User: The target is an ArsR family transcriptional regulator from Candidatus Bathyarchaeota.

Target sequence: MESEHEPGQLEELFGSRSATARILDFMSVFRDYDYNKQDIAENSDVSPRHTATAINKLEKLEIIKKTRTVGVSQMYKFNSENPAAMLLAKFVHELATQECTKLANQEPTNQKIQSLHN

Starting minibinder: MILRLGRYYRNIEAAGDNREALDKLFQEGEPIAERLAAEEPKFTPLQRRIIRLFLKQYRIWQRIKRKNQ

Here is the predicted structure of the unmutated complex.
Amino acid sequence: MESEHEPGQLEELFGSRSATARILDFMSVFRDYDYNKQDIAENSDVSPRHTATAINKLEKLEIIKKTRTVGVSQMYKFNSENPAAMLLAKFVHELATQECTKLANQEPTNQKIQSLHN
Amino acid sequence: MILRLGRYYRNIEAAGDNREALDKLFQEGEPIAERLAAEEPKFTPLQRRIIRLFLKQYRIWQRIKRKNQ
């Protein structure tokens, strides 16, 4: 039985419930928005504590960047100006595309059996 | 339908740095999301995973749009 959370491409590759993987699976898709920490935690299904830790790491690696302050909240954005970050985003989407291509070439076994008996 | 979803993932990646283009893609994708959700039982478990991932991204986009206009 699958969990209620559907793992993204990086989470599937690197491990279930990885905060860094979940955050990158989210932010690499929605690159032209910025977010406070709470937004990131909610959209990535990561605890606030783990979110803060992952953000610090990703910012130091310049994969995400600080953008502006809204009130007391620091906003963050995927760093599309960093070629390493863009390669990561392209990698994530390529994995999803390849998965779709492979699955589109397969018919469900039950559907094939039903088609042959018709 | 799954092959069409693969093209959609490529278009999302290409549009991801352009908020307006991404919004248009997800708005145009609403009928696709509704059809995939309604037809989910007809797909294999592996196909359902990639469908559910797309639906999750669509729900995330809806949340972002609500908060950020």
């Amino acid at each position: 039985m699958e969990s209620e959370h559907e793992p993204g491409q990086l989470e599937e590759l690197f491990g279930s419930r990885s905060a860094t993987a979940r955050i990158l699976d989210f932010m690499s898709v929605f690159r032209d928005y910025d977010y406070n920490k709470q937004d990131i935690a909610e959209n990535s299904d990561v605890s606030p504590r783990h979110t803060a830790t992952a953000i610090n790491k990703l910012e130091k690696l310049e994969i995400i960047k600080k953008t502006r302050t809204v009130g007391v909240s620091q906003m963050y954005k995927f760093n599309s100006e960093n070629p390493a970050a863009m390669l990561l985003a392209k990698f994530v989407h390529e994995l999803a595309t390849q998965e779709c291509t492979k699955l589109a070439n397969q018919e469900p076994t039950n559907q094939k059996i039903q088609s042959l008996h018709n | 339908m799954i092959l069409r979803l693969g093209r959609y993932y490529r278009n999302i990646e290409a549009a991801g740095d352009n908020r307006e283009a991404l919004d248009k893609l997800f708005q145009e994708g609403e009928p696709i999301a509704e059809r995939l959700a309604a037809e989910e039982p007809k797909f294999t478990p592996l196909q359902r995973r990639i469908i559910r991932l797309f639906l999750k991204q669509y729900r995330i986009w809806q949340r972002i749009k609500r908060k950020n206009q």

All structures and effects of sequence changes here are computed predictions, not measurements.

Binder K67 forms salt bridges with target D39 and E42. After K67→N, how well does the binder bind?

Advisor: Probably about as well as before, so the starting design remains the baseline. The shorter, neutral asparagine loses both bridges and only grazes target D39, suggesting that those charge pairs add little.

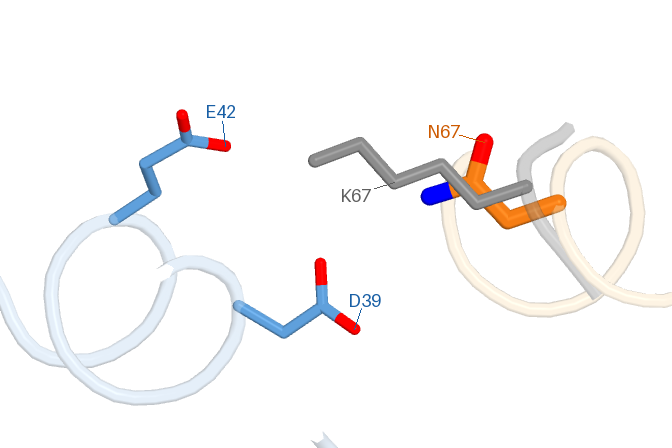
K67→N beside target D39 and E42, with the old side chain gray, the new one orange and target residues blue. The close-ups each come from a single predicted structure, whose polar contacts are dashed; the description keeps to bonds found in a majority of the models.

User: Tell me whether K67→Y, replacing the same salt-bridging lysine, affects binding.

Advisor: It doesn't appear to in the predictions, and K67 stays. Tyrosine rests against target D39 and hydrogen-bonds to target N43. The position seems to tolerate quite different side chains.

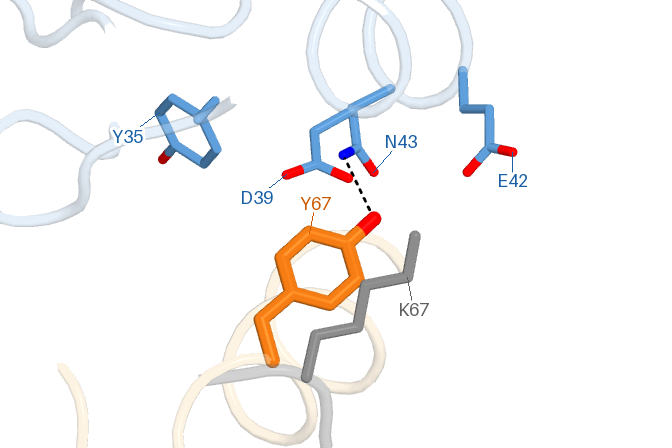
K67→Y beside target Y35, D39, E42 and N43.

User: Binder G16 makes backbone hydrogen bonds with target R31 and D32, binder K42 has no stable contact, and binder Q47 touches target L103 and hydrogen-bonds to its backbone. True or false: the variant with G16→F, K42→L and Q47→E binds less tightly than the baseline.

Advisor: False; it is predicted to bind more tightly and becomes the baseline. The pose shifts and those hydrogen bonds go. Phenylalanine lies against target R31, leucine brushes target T109 and I113, and glutamate stays on target L103. Binder R19 also gains a salt bridge to target D32. The new seating may help, but no single replacement can take the credit.

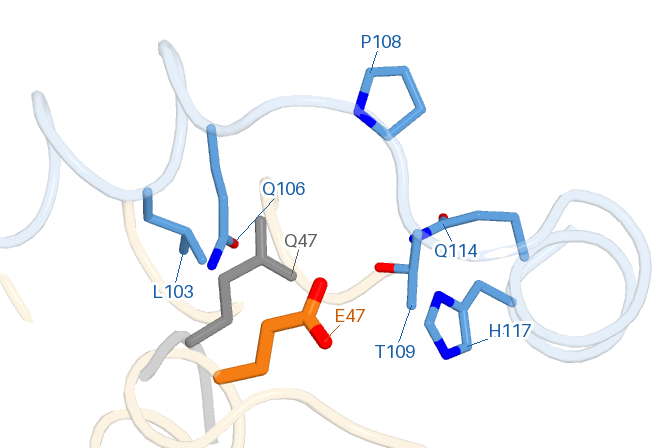
Q47→E with nearby target residues including L103, Q106 and T109.

User: Binder R35, in the second helix, has no lasting target contact. Would R35→Y be expected to raise or lower binding?

Advisor: Lower it, most likely, so R35 stays. Tyrosine just reaches target I113, which binder F43 now contacts, while binder R52 loses salt bridges to target E4 and E6. The added packing may not repay that loss.

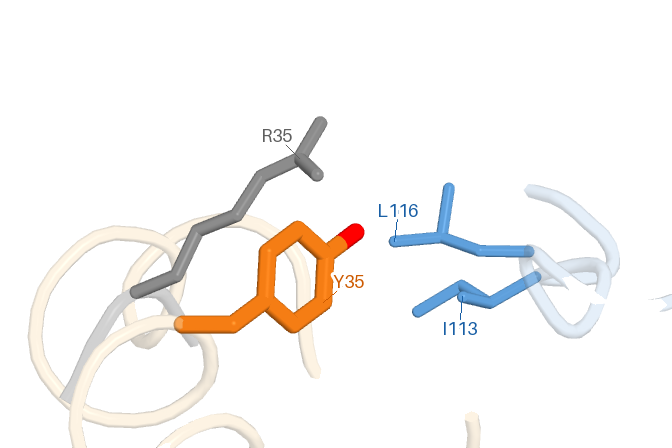
R35→Y beside target I113 and L116.

User: Binder F26 touches target F30, binder E47 touches target L103, and binder K56 hydrogen-bonds to the backbone of target E6. Determine whether binding rises after F26→Y, E47→K and K56→T.

Advisor: No, predicted binding falls sharply, and the baseline stands. All three keep those partners, and threonine adds target H5. However, the pose shifts, separating binder L3 from target L103 and breaking binder R52's bridge to target E4. The charge reversal at position 47 could contribute, but its effect is not isolated.

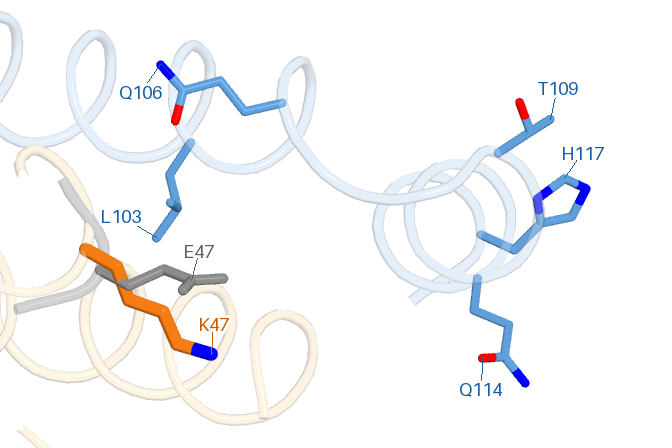
E47→K with nearby target residues including L103, Q106 and T109.

User: Binder L42 brushes target T109 and I113, and binder L46 lies against target K102 and L103. After L42→Q and L46→P, how well does it bind?

Advisor: Probably less well than before, so neither is kept. In a shifted pose, glutamine has no stable partner and proline retains only target L103. Proline lacks a backbone amide hydrogen and may disturb the third helix, though losing either leucine's hydrophobic surface could also matter.

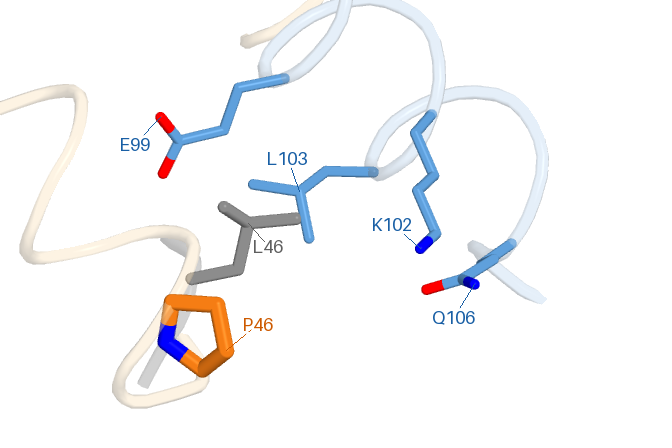
L46→P beside target E99, K102, L103 and Q106.

User: Binder Q57, in the third helix, sits against target F30. Tell me whether Q57→I affects binding.

Advisor: It seems to: predicted binding weakens greatly, and Q57 stays. Isoleucine still meets target F30, but contacts elsewhere rearrange. Binder R19 trades its salt bridge with target D32 for a backbone hydrogen bond, and binder L3 and L46 lose target L103 and K102, respectively. A side chain branched near the backbone may fit poorly here.

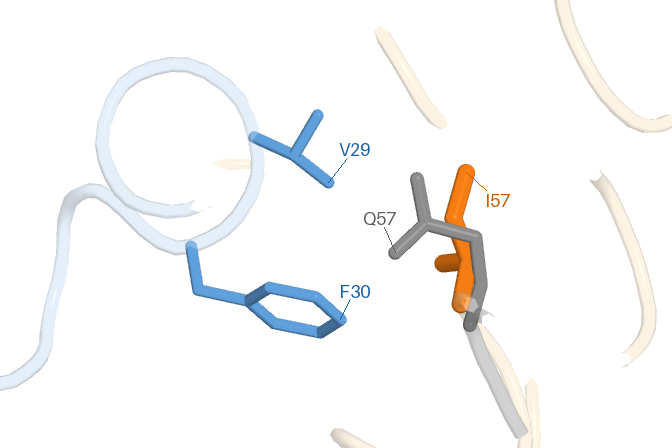
Q57→I beside target V29 and F30.

User: Binder E13, in the first helix, contacts target V29 and H93. True or false: the E13→I variant binds less tightly than the baseline.

Advisor: False; it is predicted to bind more tightly and is the new baseline. Isoleucine keeps both partners and adds target V92, although binder I50 loses target L103. This largely nonpolar patch probably suits a hydrocarbon better than a carboxylate, which is costly to remove from water.

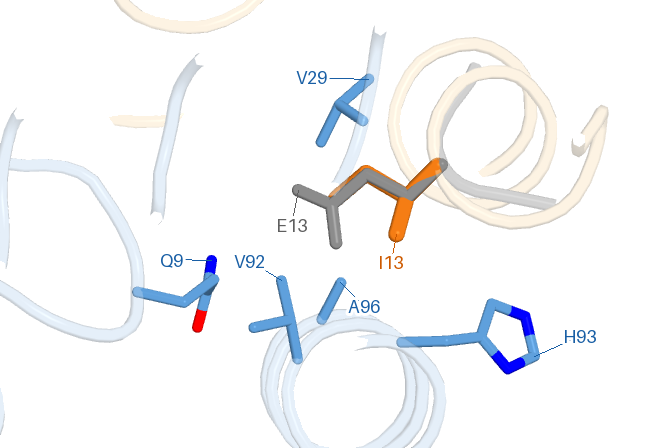
E13→I beside target Q9, V29, V92, H93 and A96.

User: In this baseline, binder R35 rests on target H117. Determine whether binding rises after R35→E.

Advisor: No, predicted binding stays flat, and R35 remains. Glutamate keeps the contact with target H117 and adds a hydrogen bond to it. Either charge seems acceptable, so tyrosine's earlier cost may reflect its bulky ring, though that baseline differs.

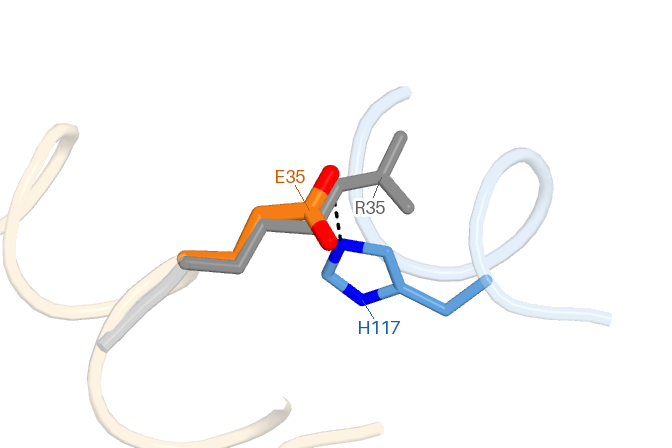
R35→E beside target H117.

User: Binder L3 contacts target L103 and A104, while binder W61 contacts target F30 and Y33. Would L3→I with W61→D be expected to raise or lower binding?

Advisor: Lower it, most likely, so both are dropped. Isoleucine makes no lasting contact, and aspartate hardly reaches target F30. Hydrophobic packing thins at two separate patches, and either loss could be responsible.

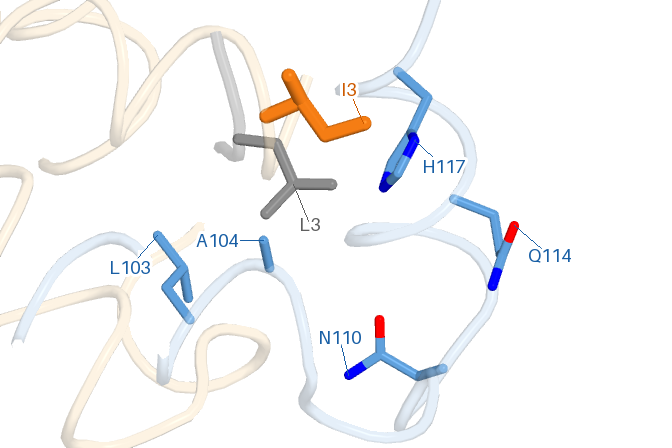
L3→I with nearby target residues including L103, A104 and N110.

User: Binder R4, in the first helix, has no stable target partner. After R4→N, how well does it bind?

Advisor: Probably far less well than before, so R4 stays. Asparagine has no partner either, and binder I50 gains target E99, so the contacts don't explain the drop. Asparagine's weaker tendency to form helices is one possibility.

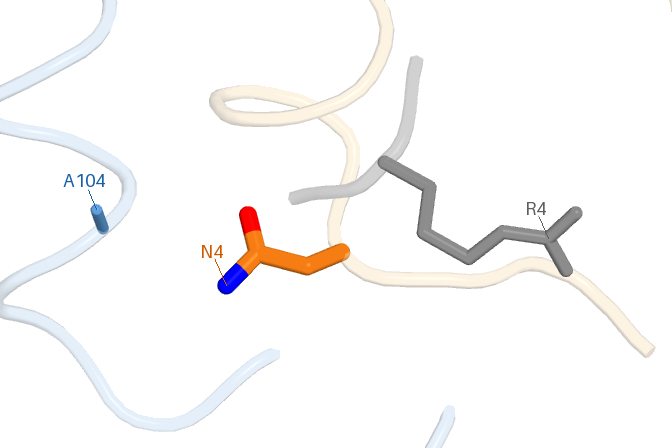
R4→N near target A104.

User: Binder D17, in a loop, touches the like-charged target D32, and binder L42 grazes target T109 and I113. Tell me whether D17→L with L42→R affects binding.

Advisor: It seems to: modelled binding weakens greatly, and neither is kept. Leucine meets target H93, arginine finds no stable partner, and the pose shifts, pulling binder I2 and L3 off target L103. Any relief of charge repulsion is apparently outweighed, though either replacement could drive the shift.

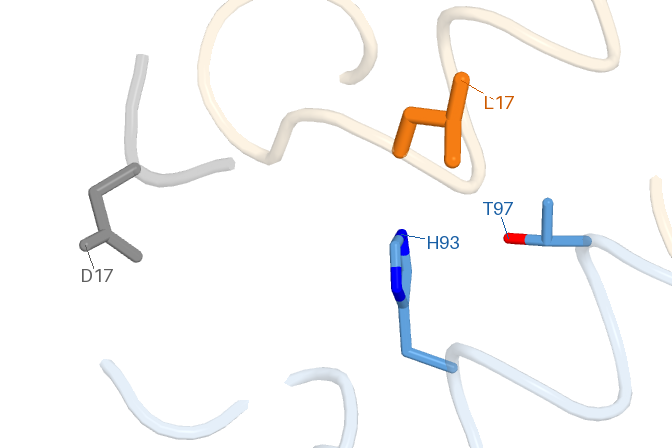
D17→L beside target H93 and T97, with the old binder superimposed on the new pose.

User: Binder I2 touches target L103, binder F43 touches target I113, and binder R52 forms a salt bridge with target E6. True or false: the variant with I2→T, F43→M and R52→Y binds less tightly than the baseline.

Advisor: True, it is predicted to bind much less tightly, and the baseline holds. Threonine and methionine lose their contacts, while tyrosine lies against target E6 without a charge to pair with it. Binder L3 also leaves target L103 and A104. These losses probably add up, in unknown shares.

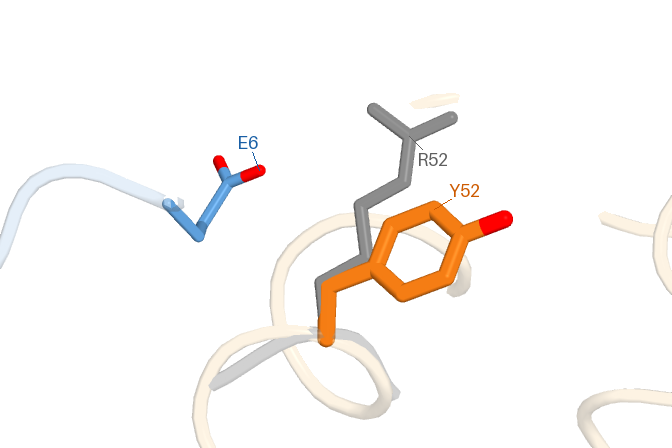
R52→Y beside target E6.

User: Binder R10 contacts target T97, and binder M22's predecessor in this variant, L22, only skims target F30. Would R10→V with L22→M be expected to raise or lower binding?

Advisor: Raise it, most likely, and both join the baseline. Valine nestles against target A96, T97 and C100, and methionine settles onto target F30. A compact nonpolar residue plausibly suits that helical face, while flexible methionine reaches the ring more easily. Either or both may supply the gain.

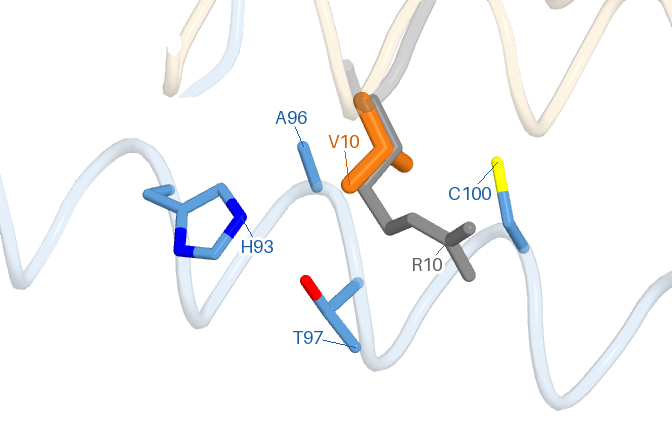
R10→V beside target H93, A96, T97 and C100.

User: Binder R19 lies against target D32 and Y33, forming a salt bridge with the aspartate and a hydrogen bond to its backbone. Determine whether binding rises after R19→I.

Advisor: No, it is predicted to stay level, so R19 remains. Isoleucine touches both target residues without the polar bonds, suggesting that packing may be enough here.

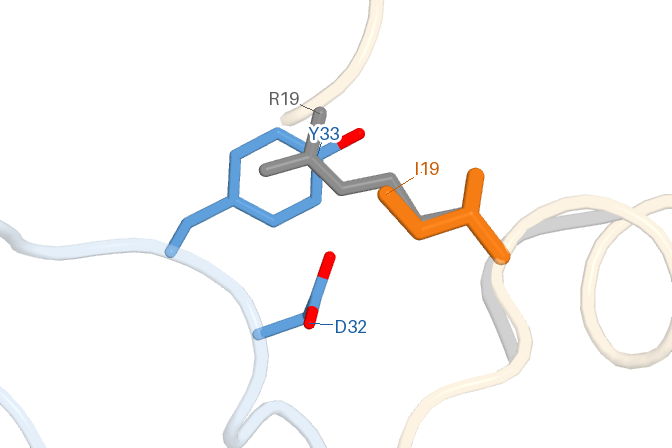
R19→I beside target D32 and Y33.

User: Binder F16, in the loop after the first helix, rests on target R31 and M86. After F16→G, how well does it bind?

Advisor: Probably better than before, and the replacement is kept. Glycine restores the backbone-to-backbone hydrogen bonds with target R31 and D32, while binder V10 gains target H93 and binder M22 gains target V29. Having no side chain likely lets the loops meet closely. The earlier gain that includes G16→F may therefore come from its companion replacements, although the surrounding sequence differs.

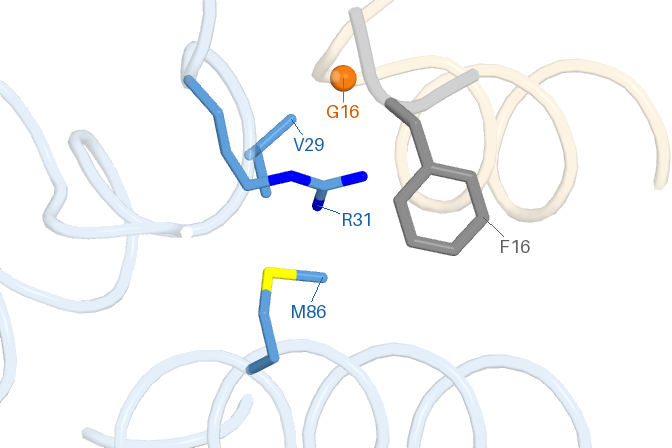
F16→G beside target V29, R31 and M86.

User: Which design is best overall?

Advisor: This latest baseline, which carries R10→V, E13→I, L22→M, K42→L and Q47→E. It is predicted to bind far better than the start, with a confidently modelled interface.

Final sequence: MILRLGRYYVNIIAAGDNREAMDKLFQEGEPIAERLAAEEPLFTPLERRIIRLFLKQYRIWQRIKRKNQ

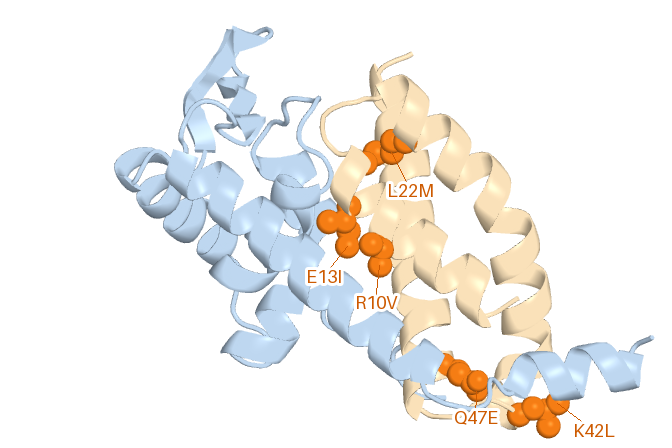
The final complex, with the target pale blue, the binder pale orange and side chains that differ from the start as orange spheres.

User: What does this target want from a binder?

Advisor: The predictions favor nonpolar side chains at binder positions 10 and 13, facing target V29 and the helix from V92 to C100, and glycine at 16 to pair with the backbone of target R31 and D32. Binder I13 and G16 have the clearest support, each from a single replacement.

They also favor surrounding target F30 with binder M22, F26, Q57, I60, W61 and I64, and covering target L103 with binder I2, L3 and L46. Positively charged binder R49 and R52 complement target E6. Most of these roles rest on modelled contacts or combined replacements. Binder positions 19 and 67 can give up their salt bridges at little predicted cost.

The predictions disfavor R4→N, R35→Y and Q57→I individually, so neither a lack of contacts nor added hydrophobicity makes a replacement safe. They also disfavor the combinations containing proline at 46, lysine at 47, aspartate at 61 or a polar replacement for binder L42. Many variants with weaker predicted binding separate binder L3 from target L103, making that contact worth preserving.